# Tuning a minibinder against an Aha1-like protein

The target is an Activator of Hsp90 ATPase homologue 1/2-like C-terminal domain-containing protein from Intrasporangiaceae.

Target sequence: MSEQLTQVLGRIERDGDDPGALAIVFDRHYATSPEDLWQACTDPDRLARWFAPVAGDLRPGGEFAIHFDDGDVPRCRVVRCEPPHRLVWEWPIREAPTVVTVEVSADGEGSRLVLRHARLTDGQVAGYAAGWDTYVRALDAHVDGTPAPDWGITWSALHELYAAAAT

Starting minibinder, 78 residues: KLKDKLSGVFTNDDDLSLEELEELQENIIEAFEEYLEKLIKVIESEDYDEKEAEHYIIILETIYPLIKQNIKKIKKKQ

Predicted starting complex, target first:
Amino acid sequence: MSEQLTQVLGRIERDGDDPGALAIVFDRHYATSPEDLWQACTDPDRLARWFAPVAGDLRPGGEFAIHFDDGDVPRCRVVRCEPPHRLVWEWPIREAPTVVTVEVSADGEGSRLVLRHARLTDGQVAGYAAGWDTYVRALDAHVDGTPAPDWGITWSALHELYAAAAT
Amino acid sequence: KLKDKLSGVFTNDDDLSLEELEELQENIIEAFEEYLEKLIKVIESEDYDEKEAEHYIIILETIYPLIKQNIKKIKKKQ
Repeated sequence: MSEQLTQVLGRIERDGDDPGALAIVFDRHYATSPEDLWQACTDPDRLARWFAPVAGDLRPGGEFAIHFDDGDVPRCRVVRCEPPHRLVWEWPIREAPTVVTVEVSADGEGSRLVLRHARLTDGQVAGYAAGWDTYVRALDAHVDGTPAPDWGITWSALHELYAAAAT
Repeated sequence: KLKDKLSGVFTNDDDLSLEELEELQENIIEAFEEYLEKLIKVIESEDYDEKEAEHYIIILETIYPLIKQNIKKIKKKQ
């Protein structure tokens, strides 16, 4: 078994400029360099291993698709890409433009990921929080070179927690 | 019941008073105890379901670090 992972739970926050909107935030340490973490979060070959296959134009203003295992294929748009630190992209959900921000920085001898998914509704936060939490755990496994946990079991357990805690 | 115990656990708690942190801690511990009881029942069942056990194990492993973090926050405010 790899070193005991320090789990940092996602937080659900009010979007500061839109009181009806919520955001999900993950702030995690990874035992890898910031350059490697940035590549894991932005290179389609890496994303396919822990997140999902992506296809399309990944440059600023470009449109790309995410091919989730359940058959959902959202069409997203890159808003900003500032290598090696920051990626911002739009994810239309039910025609609403939610926004994902990925920030990577050095953290001691490792790296730090701050992932924020904003402009979500009350009905969306538990499921998306559980999904992201499952994916960031898969990212831990990807970085460590170990098998990812079972996605369905992990999401189901985490969804129960986030759904119970969402208020 | 369980919803009441976990209410607010995933929000930013920087503004919580000592009393609010202590109440949150008690609620998280109670939720932990309930999930532990659920896991024990699954393990003792004649129809042992490994996936159901894993479900509760993941929940317990997720809650435990919150308990540890809250202990530190409570001590800092005392």

The site combines the target's C-terminal helix, from Ile153 to Ala165, with Arg137 and an N-terminal stretch that includes Leu9 and Ile12. The binder covers it mainly with its third helix and the loop after its first.

All structures and effects here are computed, and none is experimentally confirmed. Each mutant is compared with the parent sequence, the best design so far.

## 1. Lys3→Gln/Tyr35→Ile/Ile63→Val

These replacements span the binder's three helices. Lys3 rests on target Ala164 and Thr167, Tyr35 hydrogen-bonds to target Glu160, and Ile63 meets target Leu161.

I read the prediction as a loss for binding. Val63 keeps its contact, but Gln3 leaves Thr167, and Ile35 has no lasting partner. Removing the hydroxyl that bonds to Glu160 is a plausible cause, though it is not isolated.

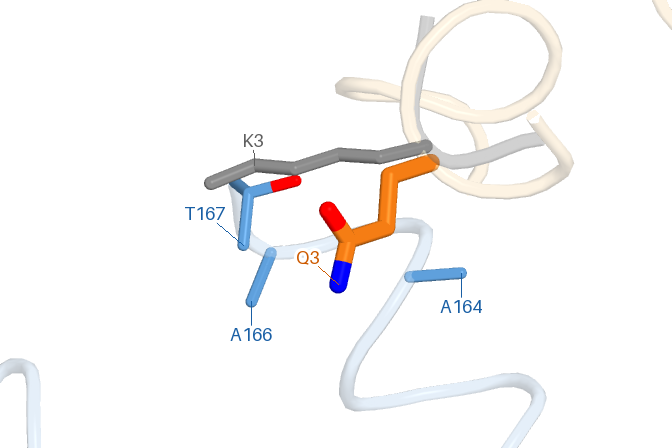
Lys3→Gln near target Ala164 and Thr167, with the old side chain gray, the new one orange and target residues blue. In every panel, a dashed line is a polar contact in that particular model; the text goes by what most predictions agree on, which may be fewer bonds.

## 2. Val9→Thr/Phe10→Lys/Glu54→Ile

In the binder's loop, Val9 grazes target Ala165, while Phe10 nestles among target Leu9, Leu161, Tyr162 and Ala165 and shares a backbone hydrogen bond with target Ile12. Glu54, in helix 3, contacts target Ile153.

Given these replacements, the mutant is expected to fall far short of the parent sequence in binding. Ile54 retains its contact, but Thr9 and Lys10 disengage and the binder shifts. The likeliest explanation is that charged lysine cannot replace an aromatic ring in a hydrophobic hollow.

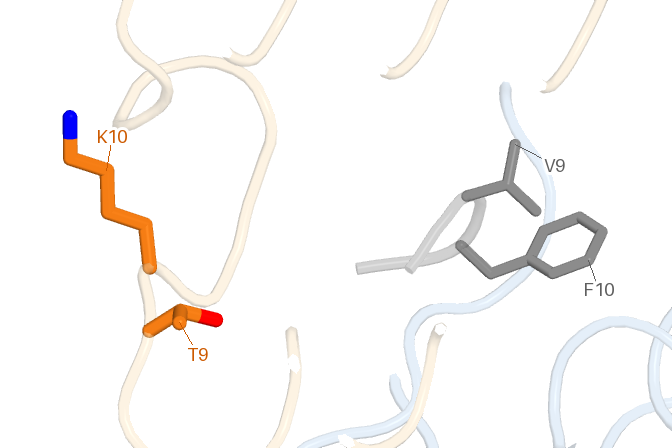
Phe10→Lys and Val9→Thr, with the old binder overlaid on the new pose.

## 3. Ser7→Tyr/Ile59→Leu/Thr62→Ile

Loop residue Ser7 skims the target's C-terminus. In helix 3, Ile59 lies against target Ala157, Glu160 and Leu161, while Thr62 touches target Leu9 and Leu161 and hydrogen-bonds to target Arg137.

With these in place, the modelled binder plausibly binds worse. Tyr7 stays peripheral, Leu59 loses Glu160, and Ile62 gains target Leu158 but gives up the Arg137 bond. Extra packing may not repay that lost polar interaction.

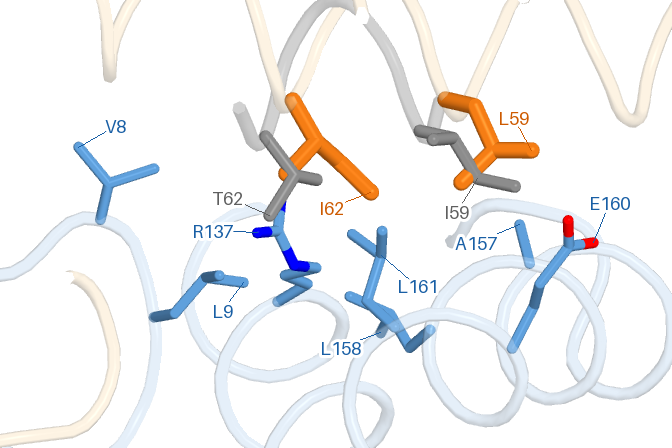
Thr62→Ile and Ile59→Leu near target Leu9, Arg137, Leu158, Glu160 and Leu161.

## 4. Lys51→Arg

Binder Lys51, early in helix 3, leans on target Ile153.

Once arginine is in the sequence, predicted affinity is about unchanged. Arg51 keeps that contact and adds a salt bridge to target Asp150, perhaps too exposed to water to contribute much.

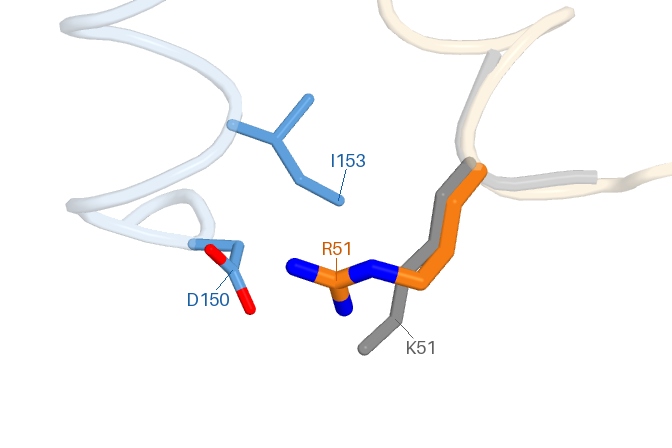
Lys51→Arg beside target Asp150 and Ile153.

## 5. Glu54→Asp

One helical turn along, binder Glu54 also lies against target Ile153.

Following this replacement, the binder is predicted to hold about as tightly as the parent sequence. The shorter Asp54 hardly reaches Ile153, suggesting that this particular contact matters little.

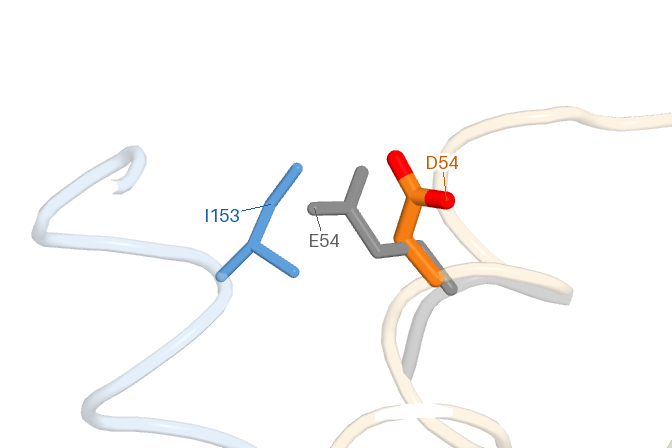
Glu54→Asp beside target Ile153.

## 6. Val9→Ala/Glu54→Gln/Thr62→Val

Binder Val9 brushes target Ala165, Glu54 meets target Ile153, and Thr62 bonds to target Arg137.

When these replacements are modelled, the complex is destabilized. Ala9 loses touch, while Gln54 stays on Ile153. Val62 sits against target Val8, Leu9 and Leu161, matching threonine's shape without its hydroxyl. The missing Arg137 bond is again a suspect, though the other replacements may contribute.

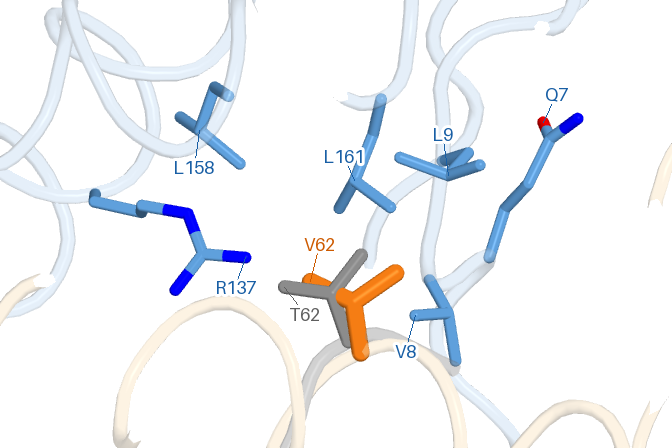
Thr62→Val among target Val8, Leu9, Arg137 and Leu161.

## 7. Thr11→Trp

Binder loop residue Thr11 lightly touches target Arg11 and Ile12.

As I see it, tryptophan is a predicted non-event for binding. Its ring spreads over target Ile12, Arg14 and Leu22, and the contacts do not explain why this brings no benefit.

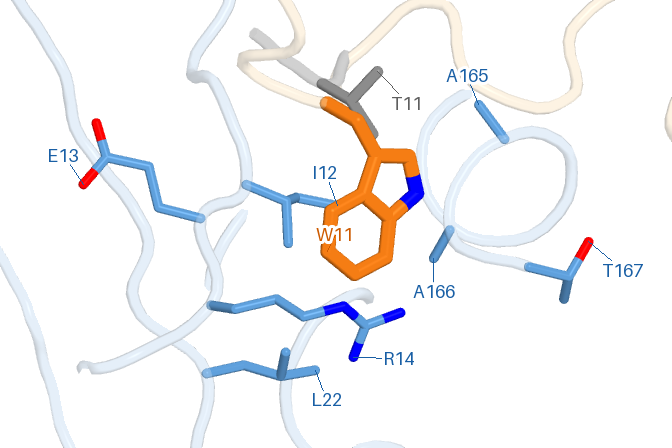
Thr11→Trp near target Ile12, Arg14 and Leu22.

## 8. Asp13→Glu/His55→Thr/Leu66→Met

Binder loop residue Asp13 has no stable target contact. In helix 3, His55 covers target Ser156 and Ala157 and hydrogen-bonds to target Glu160, while Leu66 meets target Leu9.

This mutant is expected to fall short of the parent sequence in binding. Glu13 remains free and Met66 keeps Leu9, but Thr55 retains only Ala157. Threonine is probably too short to bond to Glu160, which may account for the loss.

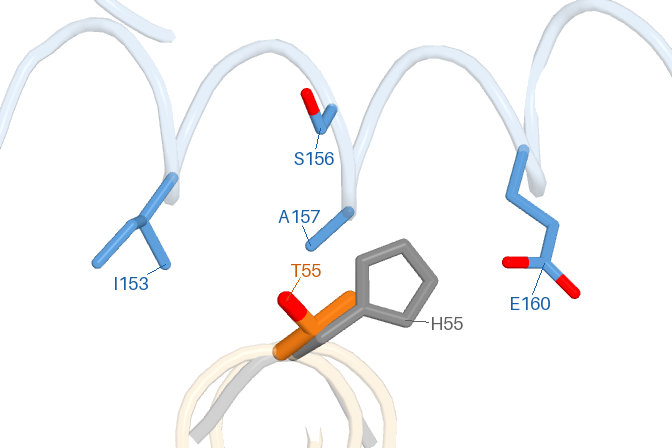
His55→Thr near target Ser156, Ala157 and Glu160.

## 9. Lys73→Val

Lys73, late in binder helix 3, makes no persistent contact with the target.

With valine in place, modelled binding is plausibly the same. Val73 skims target Glu3, Gln4 and Leu5, and binder Gln69 bonds to the backbone of target Gln4. This end of the target may be too mobile to reward such contacts.

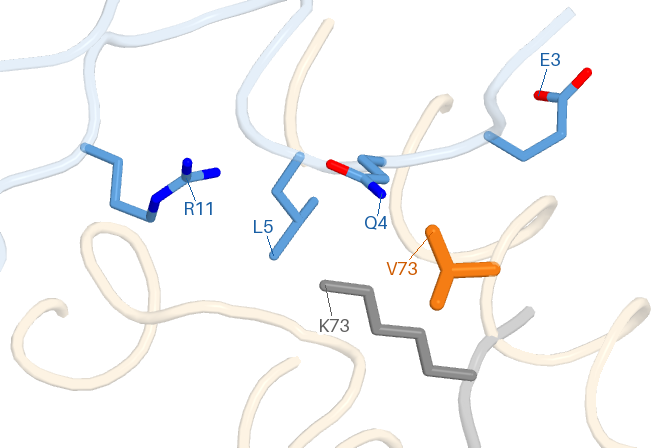
Lys73→Val near target Glu3, Gln4 and Leu5.

## 10. Thr11→Val

Binder Thr11 lies just within reach of target Arg11 and Ile12.

Once valine takes its place, computed affinity is essentially unchanged. Val11 only grazes Ile12. Together with the tryptophan result, this suggests a tolerant position.

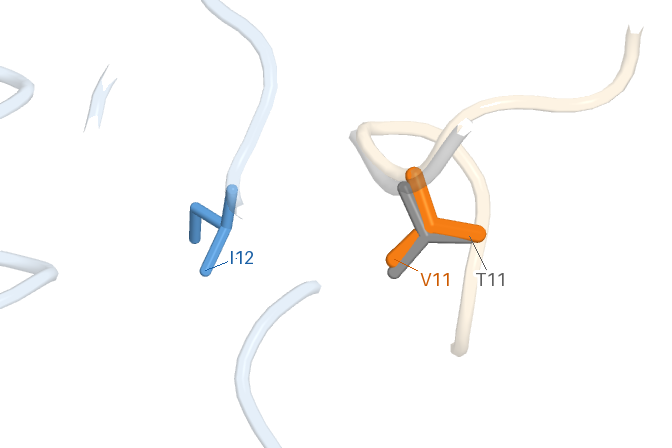
Thr11→Val beside target Ile12.

## 11. Asn12→Arg/Asp13→Val/Tyr35→Glu

In the binder's loop, Asn12 brushes target Arg11 and Ile12, and Asp13 is unengaged. Tyr35, in helix 2, bonds to target Glu160.

Following these replacements, the binder is predicted to hold less tightly. Val13 stays free, but Arg12 approaches target Arg11 and Glu35 faces target Glu160. Repulsion between like charges, along with the lost tyrosine bond, is a reasonable explanation.

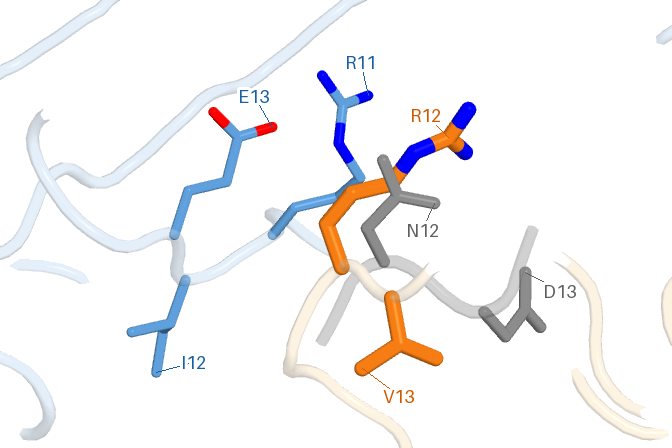
Asn12→Arg and Asp13→Val near target Arg11, Ile12 and Glu13.

## 12. Asp13→Glu

Binder Asp13 sits in the loop without a regular target partner.

When glutamate is modelled here, the complex is about as stable as before. Glu13 finds no partner either, which suggests that mutant 8 suffers from its helix 3 replacements.

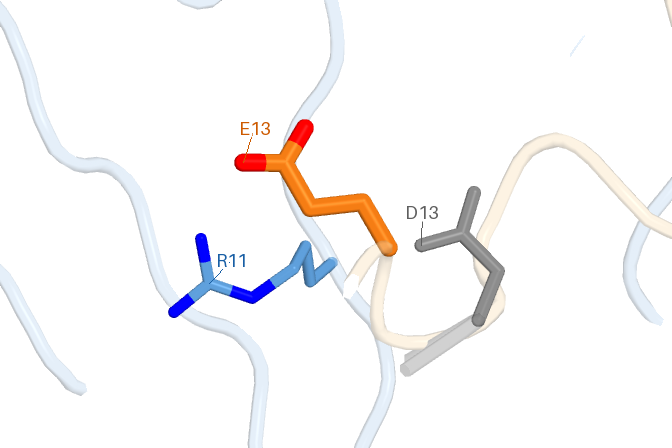
Asp13→Glu near target Arg11.

## 13. Pro65→Ala

Pro65 lies within binder helix 3 and has no sustained target contact.

To my eye, this is a predicted gain for binding, and the mutant succeeds the starting design as the parent sequence. Ala65 merely grazes target Gln7, so contacts explain little. Proline lacks the backbone amide hydrogen that helices use for bonding, and alanine may allow a more regular helix.

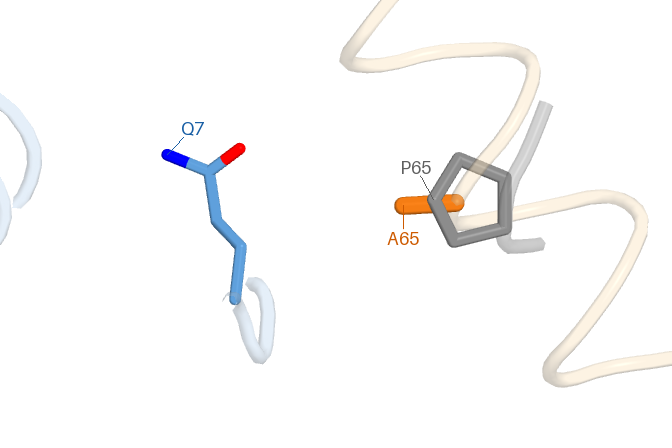
Pro65→Ala beside target Gln7.

## 14. Asp13→Thr/Glu54→Gln/Ile71→Glu

Binder Glu54 rests on target Ile153, whereas Asp13 in the loop and Ile71 in helix 3 lack lasting contacts.

Given these replacements, the mutant is expected to surpass the parent sequence in binding, and all three are carried forward. Gln54 keeps Ile153, while Thr13 and Glu71 remain free. Binder Ala65 now settles on target Leu5 and Leu9, binder Phe10 and Thr62 release that Leu9, and binder Leu6 gains target Ala165. Subtle repacking may be responsible, but no single replacement can take the credit.

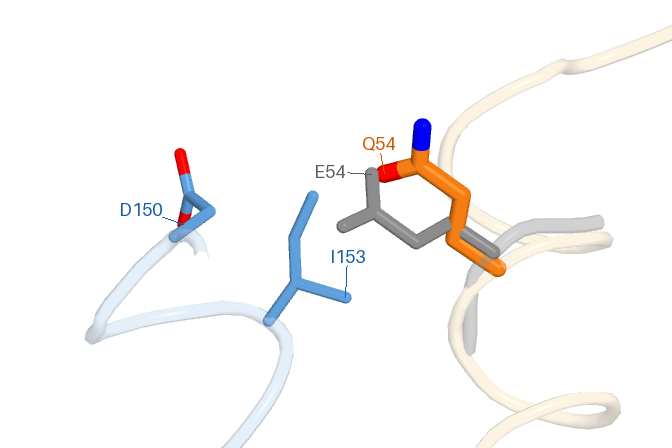
Glu54→Gln near target Asp150 and Ile153.

## 15. Tyr64→Trp

In the new parent sequence, helix 3 residue Tyr64 lies against target Leu5.

With tryptophan in place, predicted binding is plausibly the same, so tyrosine stays. Trp64 holds no consistent contact, suggesting that this one is dispensable.

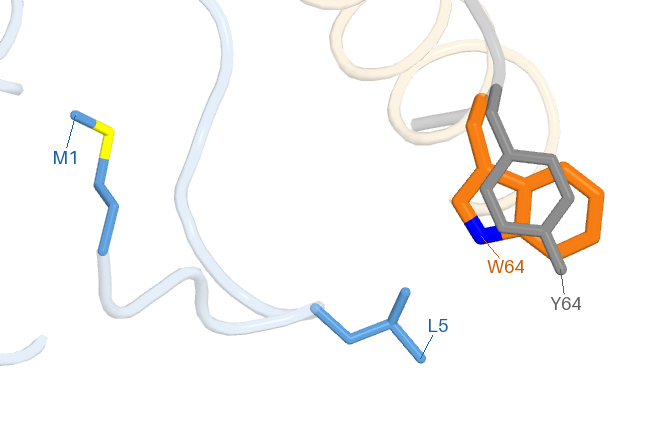
Tyr64→Trp near target Met1 and Leu5.

## What this target wants from a binder

The best design is mutant 14, carrying Asp13→Thr/Glu54→Gln/Pro65→Ala/Ile71→Glu. It is predicted to bind far better than the starting design, with a confidently modelled interface.

Final sequence: KLKDKLSGVFTNTDDLSLEELEELQENIIEAFEEYLEKLIKVIESEDYDEKEAQHYIIILETIYALIKQNEKKIKKKQ

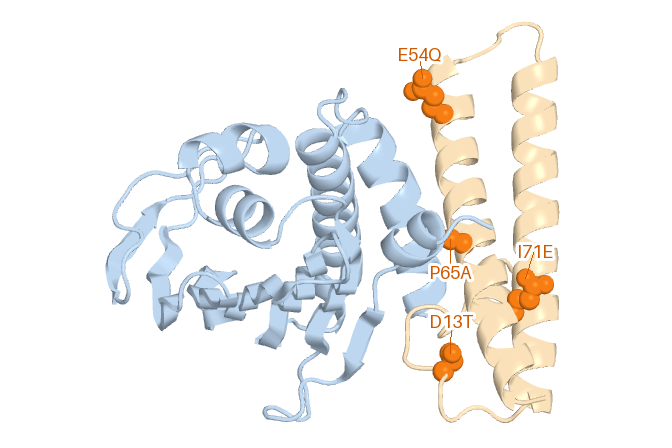
The final complex, with the target pale blue, the binder pale orange and side chains that differ from the start as orange spheres.

The predictions favor a hydrophobic center. Aromatic binder Phe10 sits against target Leu161, Tyr162 and Ala165, aliphatic binder Ile58, Ile59 and Ile63 line the target's C-terminal helix, and binder Leu66 covers target Leu9. Around this center they favor hydrogen-bonding side chains: binder Tyr35 and His55 for target Glu160, and binder Thr62 for target Arg137. These roles are inferred from contacts and combined replacements. The preference for alanine over proline at binder position 65 is seen in isolation.

Binder positions 11, 13, 51, 54, 64 and 73 tolerate the single replacements tried, and extra peripheral contacts alone bring no predicted gain. The predictions argue against putting a charge at binder position 10, removing the partners of target Glu160 and Arg137, and placing like charges beside target Arg11 or Glu160.